Researcher: The target is beta-hydroxyacyl-ACP dehydratase from Gammaproteobacteria.

Target sequence: MDFRVPADHPSLPGHFPGRPVVPGVVLLDRVLEAIEAEGAPVGALRLPQAKFLRPLLPEETARIELQTQERRWRFRIFRGDELIASGEVAAE

Starting nanobody, numbered sequentially along its chain: EVQLVESGGGLVQPGRSLTLSCAASGFFSRYDIHGWYRQAPGKQRELVAAIISGRLIYADSVKGRFTISRDNAKNSIYLQMNSLRPEDTALYYCAAARSASPTFYWGQGTQVTVSS

The predicted pose of the binder on its target:
């Protein structure tokens, strides 16, 4: 699954003028969307592992790869060939 | 814009409970990602629990003990912490984001200390 997070709207002031990066929870939101596309889990989820290895900037295209094993989903997020995040989501 | 203020931290004995509150002001209803993070001294900040576009997710270390919830009428996000352990000692932060935006808001944090 490919995705992109847009930059903030140009009319918004730069509230934090540092370098904006896509937050890890926004990356997780995209992972959860990909999991739901394969069949929605019921109930709360666990996050046994999440590693955010490199930042993703707005407007960069990222790709999610899922490995599904019943009630567990291992995810990897790539920018081109570079791994930027990985982890596991589990249903209980 | 949203502003977040945490409260409810304190010193408690192991096995006890605490409820953390995160009061939000501004355009709270526009935010569909809410989370609680914690940071112990010398450690990296870690995700504890989140509501991500209506989905609940928990770190393994707190699953079954902690519950995140949202009360839209009070513009508030809660973390119910049961069966507290010394390793839960940390500064706890509330956070908010929108799924379509890289903008991320943090509160100033509330200290939870679990010690005999």
């Amino acid at each position: 699954m490919d995705f992109r997070v847009p930059a903030d709207h140009p009319s918004l002031p730069g509230h934090f003028p540092g370098r904006p990066v896509v937050p890890g929870v926004v990356l997780l939101d995209r992972v959860l969307e990909a999991i739901e596309a394969e069949g929605a889990p019921v109930g709360a989820l666990r996050l046994p592992q999440a590693k955010f290895l490199r930042p993703l900037l707005p407007e960069e295209t990222a790709r999610i790869e899922l490995q599904t094993q019943e009630r567990r989903w291992r995810f990897r997020i790539f920018r081109g060939d570079e791994l930027i995040a990985s982890g596991e989501v589990a249903a209980e | 814009e949203v502003q977040l203020v945490e409260s409810g931290g304190g010193l408690v004995q192991p096995g006890r409970s605490l409820t953390l509150s995160c009061a939000a002001s501004g355009f709270f209803s526009r935010y569909d990602i809410h989370g609680w993070y914690r940071q112990a001294p010398g450690k990296q900040r870690e995700l504890v629990a989140a509501i991500i576009s209506g989905r609940l997710i928990y770190a393994d270390s707190v699953k079954g003990r902690f519950t995140i919830s949202r009360d839209n009428a009070k513009n508030s996000i809660y973390l119910q912490m049961n069966s507290l352990r010394p390793e839960d000692t940390a500064l706890y932060y509330c956070a908010a984001a929108r799924s379509a935006s890289p903008t991320f808001y943090w509160g100033q944090g509330t200290q939870v200390t679990v010690s005999s």

Modeller: Every structure and binding outcome here is a computational prediction, not a measurement.

Researcher: The first trial puts lysine in place of Arg55 and leucine in place of Ile57, in the binder's CDR2. Arg55 forms salt bridges with target Asp29 and Glu36, while Ile57 rests against target Leu45 and Leu47. What happens?

Modeller: Predicted binding is about the same, so the starting design remains the parent, the best so far. Lys55 keeps only the Glu36 bridge, and Leu57 touches both leucines plus target Arg46. Preserving charge and hydrophobic character probably suffices.

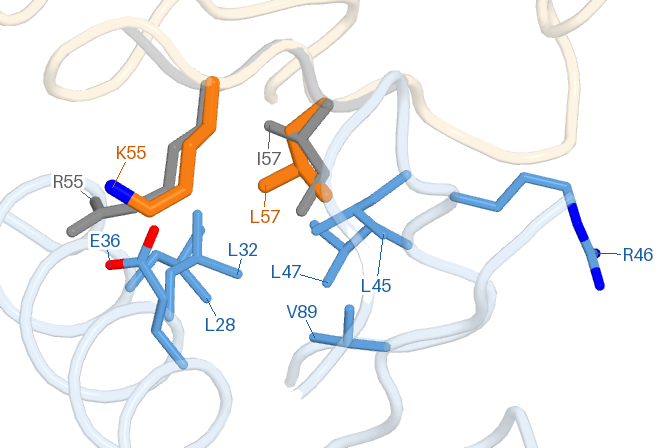
Lysine in place of Arg55 and leucine in place of Ile57, with old side chains gray, new ones orange and target residues, including Glu36, Leu45 and Leu47, blue. Dashes in these pictures mark polar contacts in a single prediction; some don't hold up in repeat predictions, and the text doesn't count them.

Researcher: What about threonine in place of Pro102, which touches target Val5, Asp8 and Pro58 from CDR3?

Modeller: That is a predicted gain, and it becomes the parent. Thr102 hydrogen-bonds to the target backbone at Pro6 and Asp8 and meets target Val21, Val22 and Pro58. Unlike proline, threonine offers a backbone NH and a hydroxyl, which may help in this version of the loop.

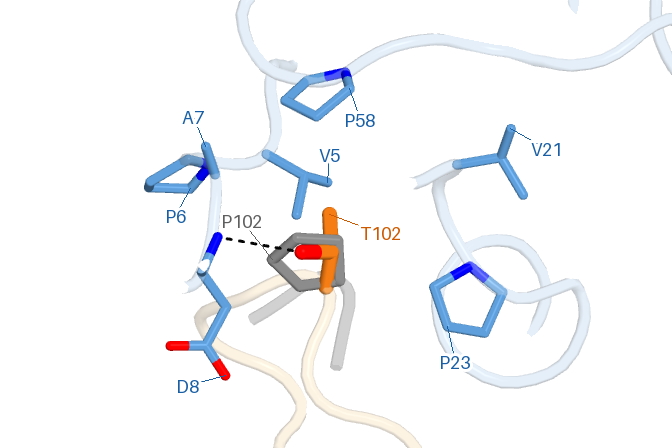
Threonine in place of Pro102, near target Pro6, Asp8 and Pro58.

Researcher: In CDR1, Ile33 lies against Val25 and Val26 on a target helix. How does arginine in place of Ile33 fare?

Modeller: The variant is expected to be a much weaker binder, and no reliable binding arrangement emerges. A long, charged side chain probably suits those valines poorly.

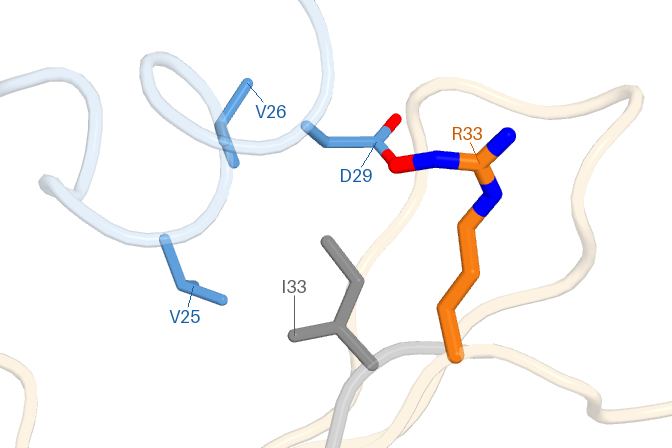
Arginine in place of Ile33, with target Val25, Val26 and Asp29.

Researcher: And tryptophan in place of Ser99, a CDR3 residue whose backbone hydrogen-bonds to target Arg30?

Modeller: A large predicted loss, with the nanobody's placement uncertain. Tryptophan has the same backbone groups, so the likelier problem is fitting its rings beside the helix.

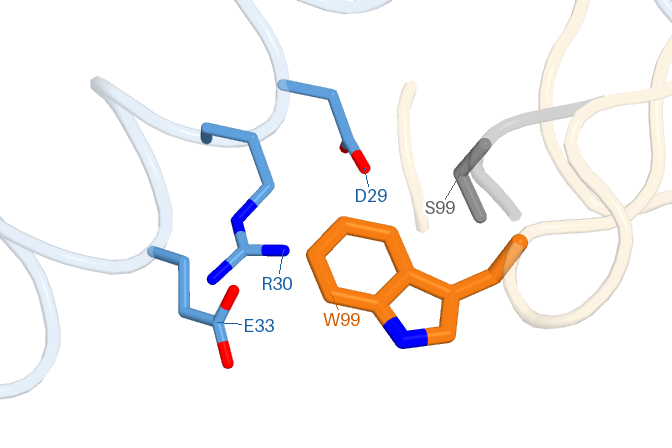
Tryptophan in place of Ser99, beside target Asp29, Arg30 and Glu33.

Researcher: What does leucine in place of Ile33 do at the contact with target Val25 and Val26?

Modeller: It brings a large predicted loss. Leu33 touches target Val25 and Asp29 but leaves Val26, the nanobody shifts, and binder Ser53 loses its hydrogen bond to Asp29. Leucine is just as large and oily as isoleucine, so the position of the branch seems to matter.

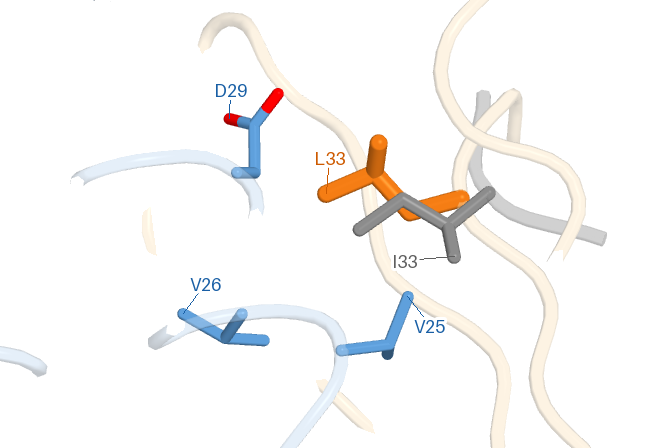
Leucine in place of Ile33, with target Val25, Val26 and Asp29.

Researcher: And phenylalanine in place of Ile33, against the same valines?

Modeller: This too is expected to be a much weaker binder. No dependable complex is predicted, perhaps because a flat ring cannot fit where isoleucine does.

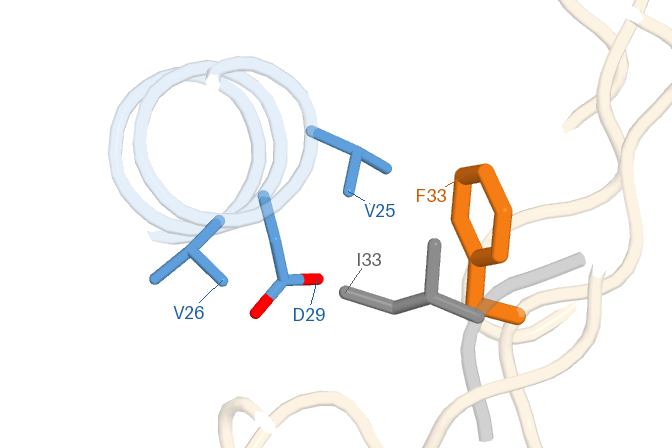
Phenylalanine in place of Ile33, with target Val25, Val26 and Asp29.

Researcher: Next come phenylalanine in place of Tyr58 and tyrosine in place of Phe104. In CDR2, Tyr58 touches target Ala44 and pairs its backbone with the target strand at Leu45 and Leu47. In CDR3, Phe104 contacts target Phe16, Pro23 and Val25.

Modeller: Together they give a large predicted loss. Phe58 keeps those contacts, but Tyr104 leaves Phe16, and binder Thr102 loses its bonds to the target backbone. CDR3 may be disturbed, though neither replacement can be blamed separately.

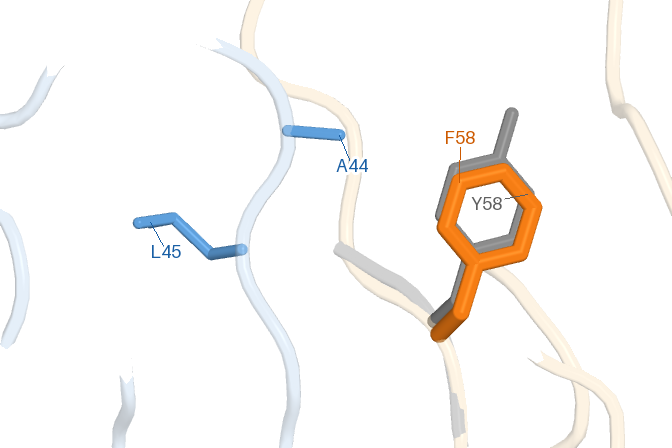
Phenylalanine in place of Tyr58, beside target Ala44 and Leu45.

Researcher: What of methionine in place of Ile33, by the target valines, with aspartate in place of Tyr105, which touches target Pro13 and Gly14 from CDR3?

Modeller: The result is expected to be a much weaker binder, with no trustworthy placement. Flexible methionine may copy isoleucine's shape poorly, but the aspartate could also contribute.

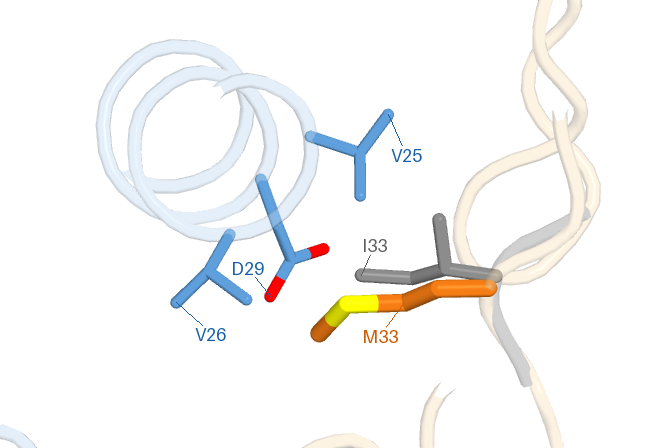
Methionine in place of Ile33, with target Val25, Val26 and Asp29.

Researcher: Now take phenylalanine in place of Ser53 and arginine in place of Ile57. The serine hydrogen-bonds to target Asp29, and the isoleucine meets target Leu45, Leu47 and Val89.

Modeller: The predicted loss is large, and the new contacts cannot be read with confidence. Exchanging a small hydrogen-bond donor for a ring could hurt, as could bringing charge into a hydrophobic patch.

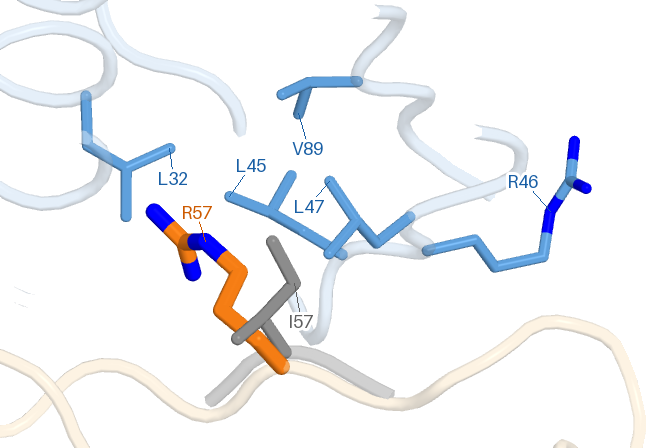
Arginine in place of Ile57, laid onto the parent's pose near target Leu45, Leu47 and Val89.

Researcher: How about leucine in place of Ile57, on that patch, with glutamate in place of Phe104, whose ring meets target Phe16, Pro23 and Val25?

Modeller: Predicted binding is essentially level, so the parent stays. Leu57 lies along target Leu45, Arg46 and Leu47, Glu104 keeps only Pro23, and binder Thr102 rearranges its hydrogen bonds around target Asp8. The ring at 104 appears dispensable in this combination.

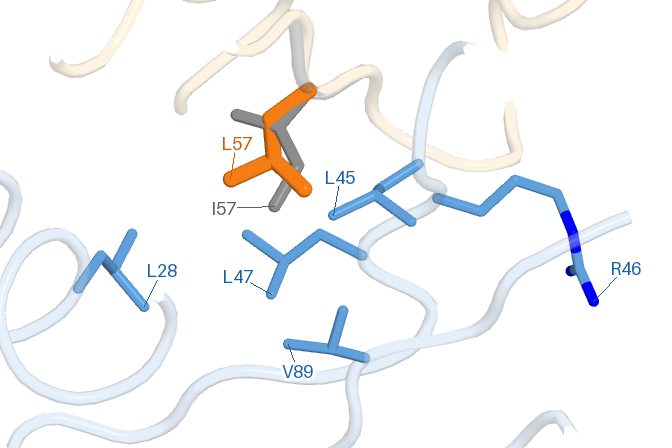
Leucine in place of Ile57, with target Leu45, Arg46 and Leu47.

Researcher: Suppose leucine in place of Ile57, on the same patch, comes with asparagine in place of Ala100. That CDR3 alanine only grazes target Val5, Pro6 and Arg30.

Modeller: This is expected to be a stronger binder, and both replacements enter the parent. Asn100 touches Pro6 and hydrogen-bonds to Arg30, Leu57 holds target Leu45 and Leu47, and binder Asp60 gains contact with target Arg46. The amide's longer, polar reach is a plausible reason, although no trial isolates it.

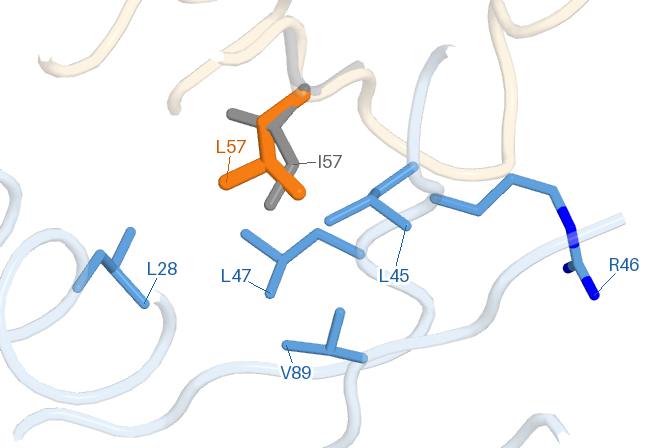
Leucine in place of Ile57, near target Leu28, Leu45 and Leu47.

Researcher: What follows from asparagine in place of Ile33, lysine in place of Arg98 and arginine in place of Ser99? Ile33 sits on the target valines, Arg98 in CDR3 brushes target Val26, and Ser99 has its backbone bond to target Arg30.

Modeller: A large predicted loss. Asn33 hydrogen-bonds to target Asp29, and Arg99 forms salt bridges with target Asp29 and Glu36. However, the nanobody shifts, Asn33 misses Val26, Lys98 has no stable contact, and binder Arg55 stops resting on target Leu32 and Glu36. New polar bonds apparently cannot make up for the original fit.

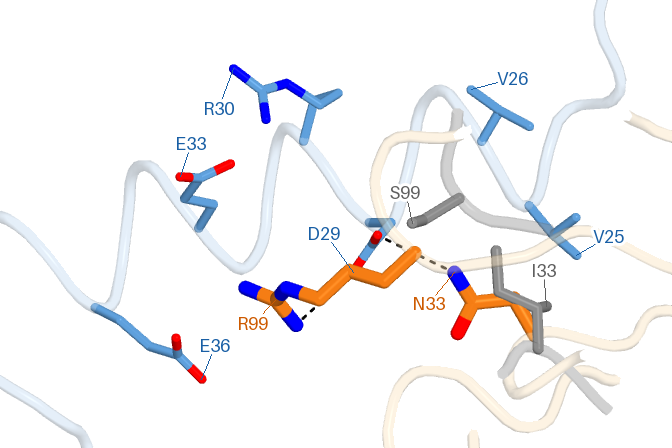
Asparagine in place of Ile33 and arginine in place of Ser99, near target Val25, Asp29, Arg30 and Glu36.

Researcher: In this parent, Tyr105 touches target Gly14 and hydrogen-bonds to its backbone. What does glutamate in place of Tyr105 do?

Modeller: It leaves predicted binding about unchanged and is not kept. Glu105 makes no lasting target contact, which suggests that the tyrosine's bond contributes little.

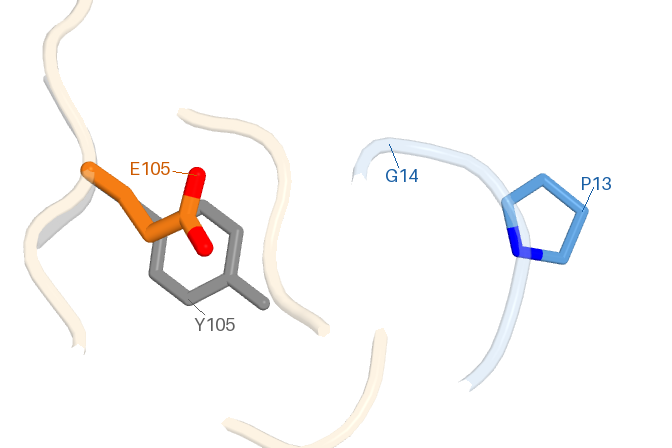
Glutamate in place of Tyr105, beside target Pro13 and Gly14.

Researcher: Consider phenylalanine in place of Ile52 and tyrosine in place of Ser99. From CDR2, Ile52 leans on target Asp29 and Leu32, while Ser99 bonds to Arg30 on the same target helix.

Modeller: That variant is expected to be a much weaker binder, and it finds no convincing position. Either ring might crowd the helix, and the earlier tryptophan at 99 supports that reading for the tyrosine.

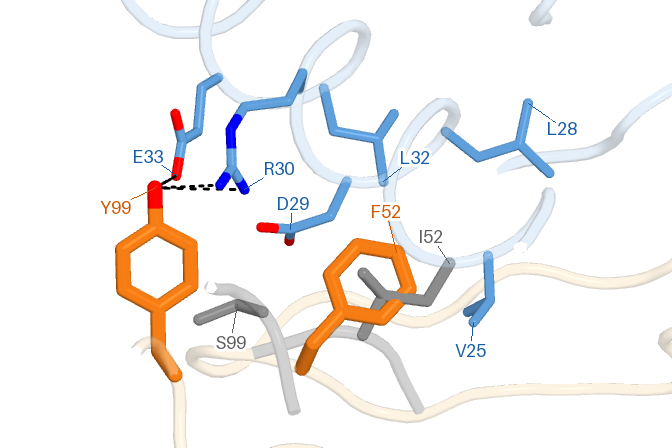
Phenylalanine in place of Ile52 and tyrosine in place of Ser99, with target Asp29, Arg30 and Leu32.

Researcher: Another trial has glutamate in place of Arg55, arginine in place of Tyr58 and phenylalanine in place of Arg98. The old residues respectively bridge to target Asp29 and Glu36, pair with the target strand, and skim target Val26.

Modeller: The combination gives a large predicted loss and leaves the complex unresolved. Glutamate would face two acidic side chains, so repulsion is plausible, but the other replacements may share responsibility.

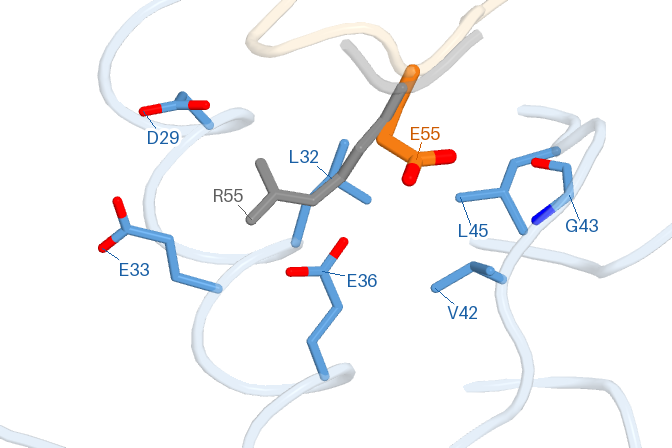
Glutamate in place of Arg55, near target Asp29, Leu32 and Glu36.

Researcher: What about valine in place of His34, proline in place of Thr102 and isoleucine in place of Phe104? His34, in CDR1, has no consistent target contact. Thr102 now hydrogen-bonds to target Asp8 and touches target Pro20, Val21, Val22 and Pro58, while Phe104 meets target Pro23 and Val25.

Modeller: It is a predicted gain, and all three pass into the parent. Val34 also lacks a steady contact, Pro102 meets target Ala7, Asp8, Pro20 and Pro58, and Ile104 keeps Pro23. Binder Tyr37 gains contact with Val25. These contacts do not clearly explain the gain, and since threonine was favored earlier, the preference at 102 may depend on its surroundings.

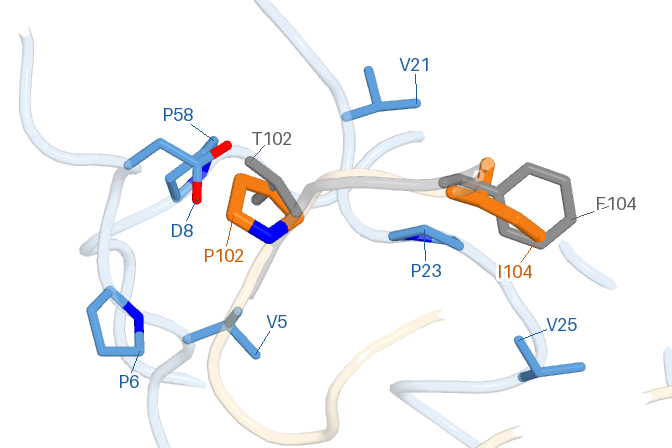
Proline in place of Thr102 and isoleucine in place of Phe104, with target Asp8, Pro23, Val25 and Pro58.

Researcher: And serine in place of Thr103, which hydrogen-bonds to target Asp8 and touches target Phe16 from CDR3?

Modeller: Predicted binding holds about steady, and the parent stands. Ser103 keeps the Asp8 bond without reaching Phe16, so the hydroxyl probably matters more than the methyl group.

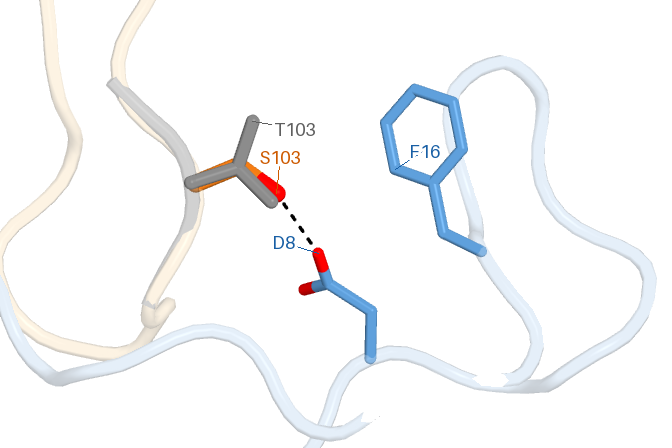
Serine in place of Thr103, with target Asp8 and Phe16.

Researcher: How do valine in place of Ile33 and threonine in place of Pro102 fare? Here Ile33 touches target Val25, Val26 and Asp29, and Pro102 touches target Ala7, Asp8, Pro20 and Pro58.

Modeller: The pair gives a predicted loss. Val33 reaches only Val25, while Thr102 meets target Val21, Val22 and Pro58 without its earlier hydrogen bonds. Valine may be too short, or threonine may suit this parent less well.

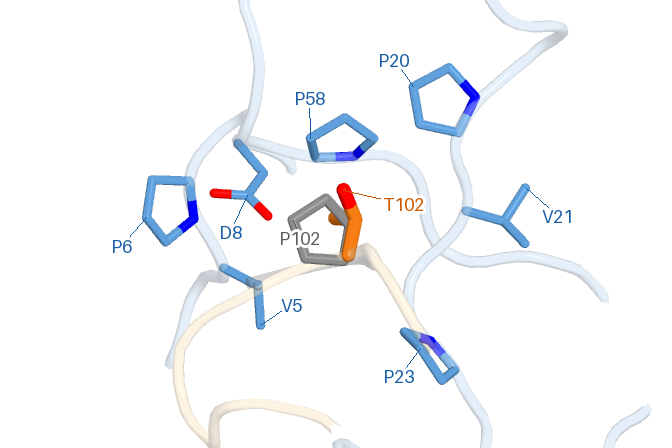
Threonine in place of Pro102, near target Asp8, Val21 and Pro58.

Researcher: What about tryptophan in place of Ser101, another CDR3 residue that hydrogen-bonds to target Asp8?

Modeller: It is expected to be a weaker binder. Trp101 lies against target Asp8 and Leu12 but loses the hydrogen bond, and the added surface seems a poor trade beside a carboxylate.

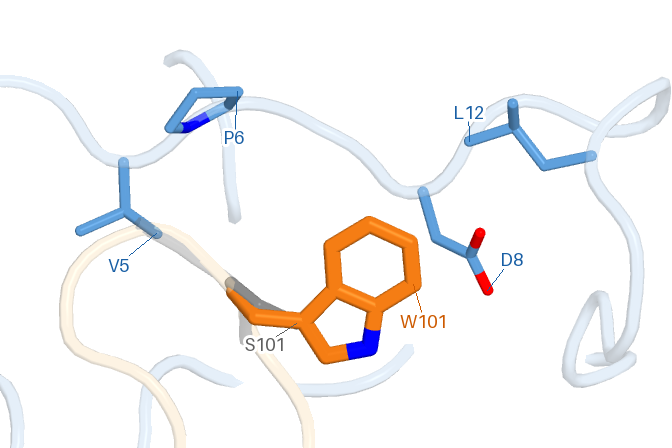
Tryptophan in place of Ser101, beside target Asp8 and Leu12.

Researcher: Which design comes out best overall?

Modeller: The parent with valine in place of His34, leucine in place of Ile57, asparagine in place of Ala100 and isoleucine in place of Phe104, with position 102 back at proline. It is expected to be a much stronger binder than the start, and its interface is predicted with confidence.

Its sequence is: EVQLVESGGGLVQPGRSLTLSCAASGFFSRYDIVGWYRQAPGKQRELVAAIISGRLLYADSVKGRFTISRDNAKNSIYLQMNSLRPEDTALYYCAAARSNSPTIYWGQGTQVTVSS

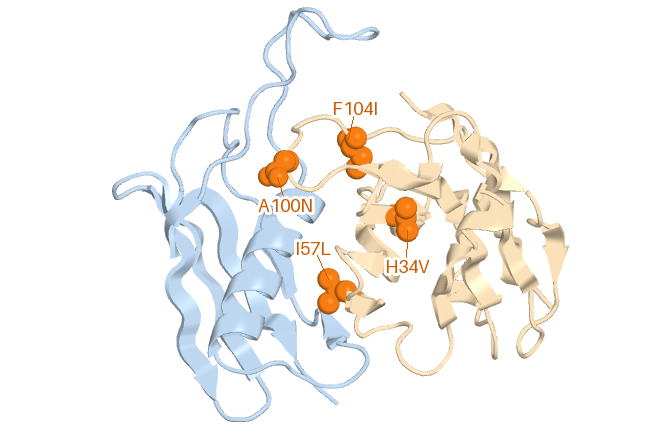
The whole final complex, with the target pale blue, the binder pale orange and side chains that differ from the start as orange spheres.

Researcher: So what does this target want from a binder?

Modeller: The predictions favor a close fit to the target helix around Val25, Val26, Asp29 and Leu32. Binder Ile33 is the clearest preference, since every variant replacing it shows a predicted loss. Around it, the best design has framework Tyr37 and Leu47 on target Val25, aliphatic Ile52 on target Leu32, small polar Ser53 at target Asp29, and a positive side chain at 55 facing target Glu36.

Along the target strand, they favor backbone pairing through binder Leu56 and Tyr58, leucine or isoleucine at 57, and binder Asp60 opposite target Arg46. In CDR3, they favor small Ser99 and polar Asn100 by target Arg30, with small hydroxyl side chains at 101 and 103 for target Asp8. Position 102 takes proline or threonine depending on context, and neither 104 nor 105 appears to need a ring.

They disfavor bulk at 99 and 101. Less certainly, because these replacements come only in combinations, they also disfavor rings at 52 and 53, negative charge at 55, arginine at 57 and changes to Tyr58.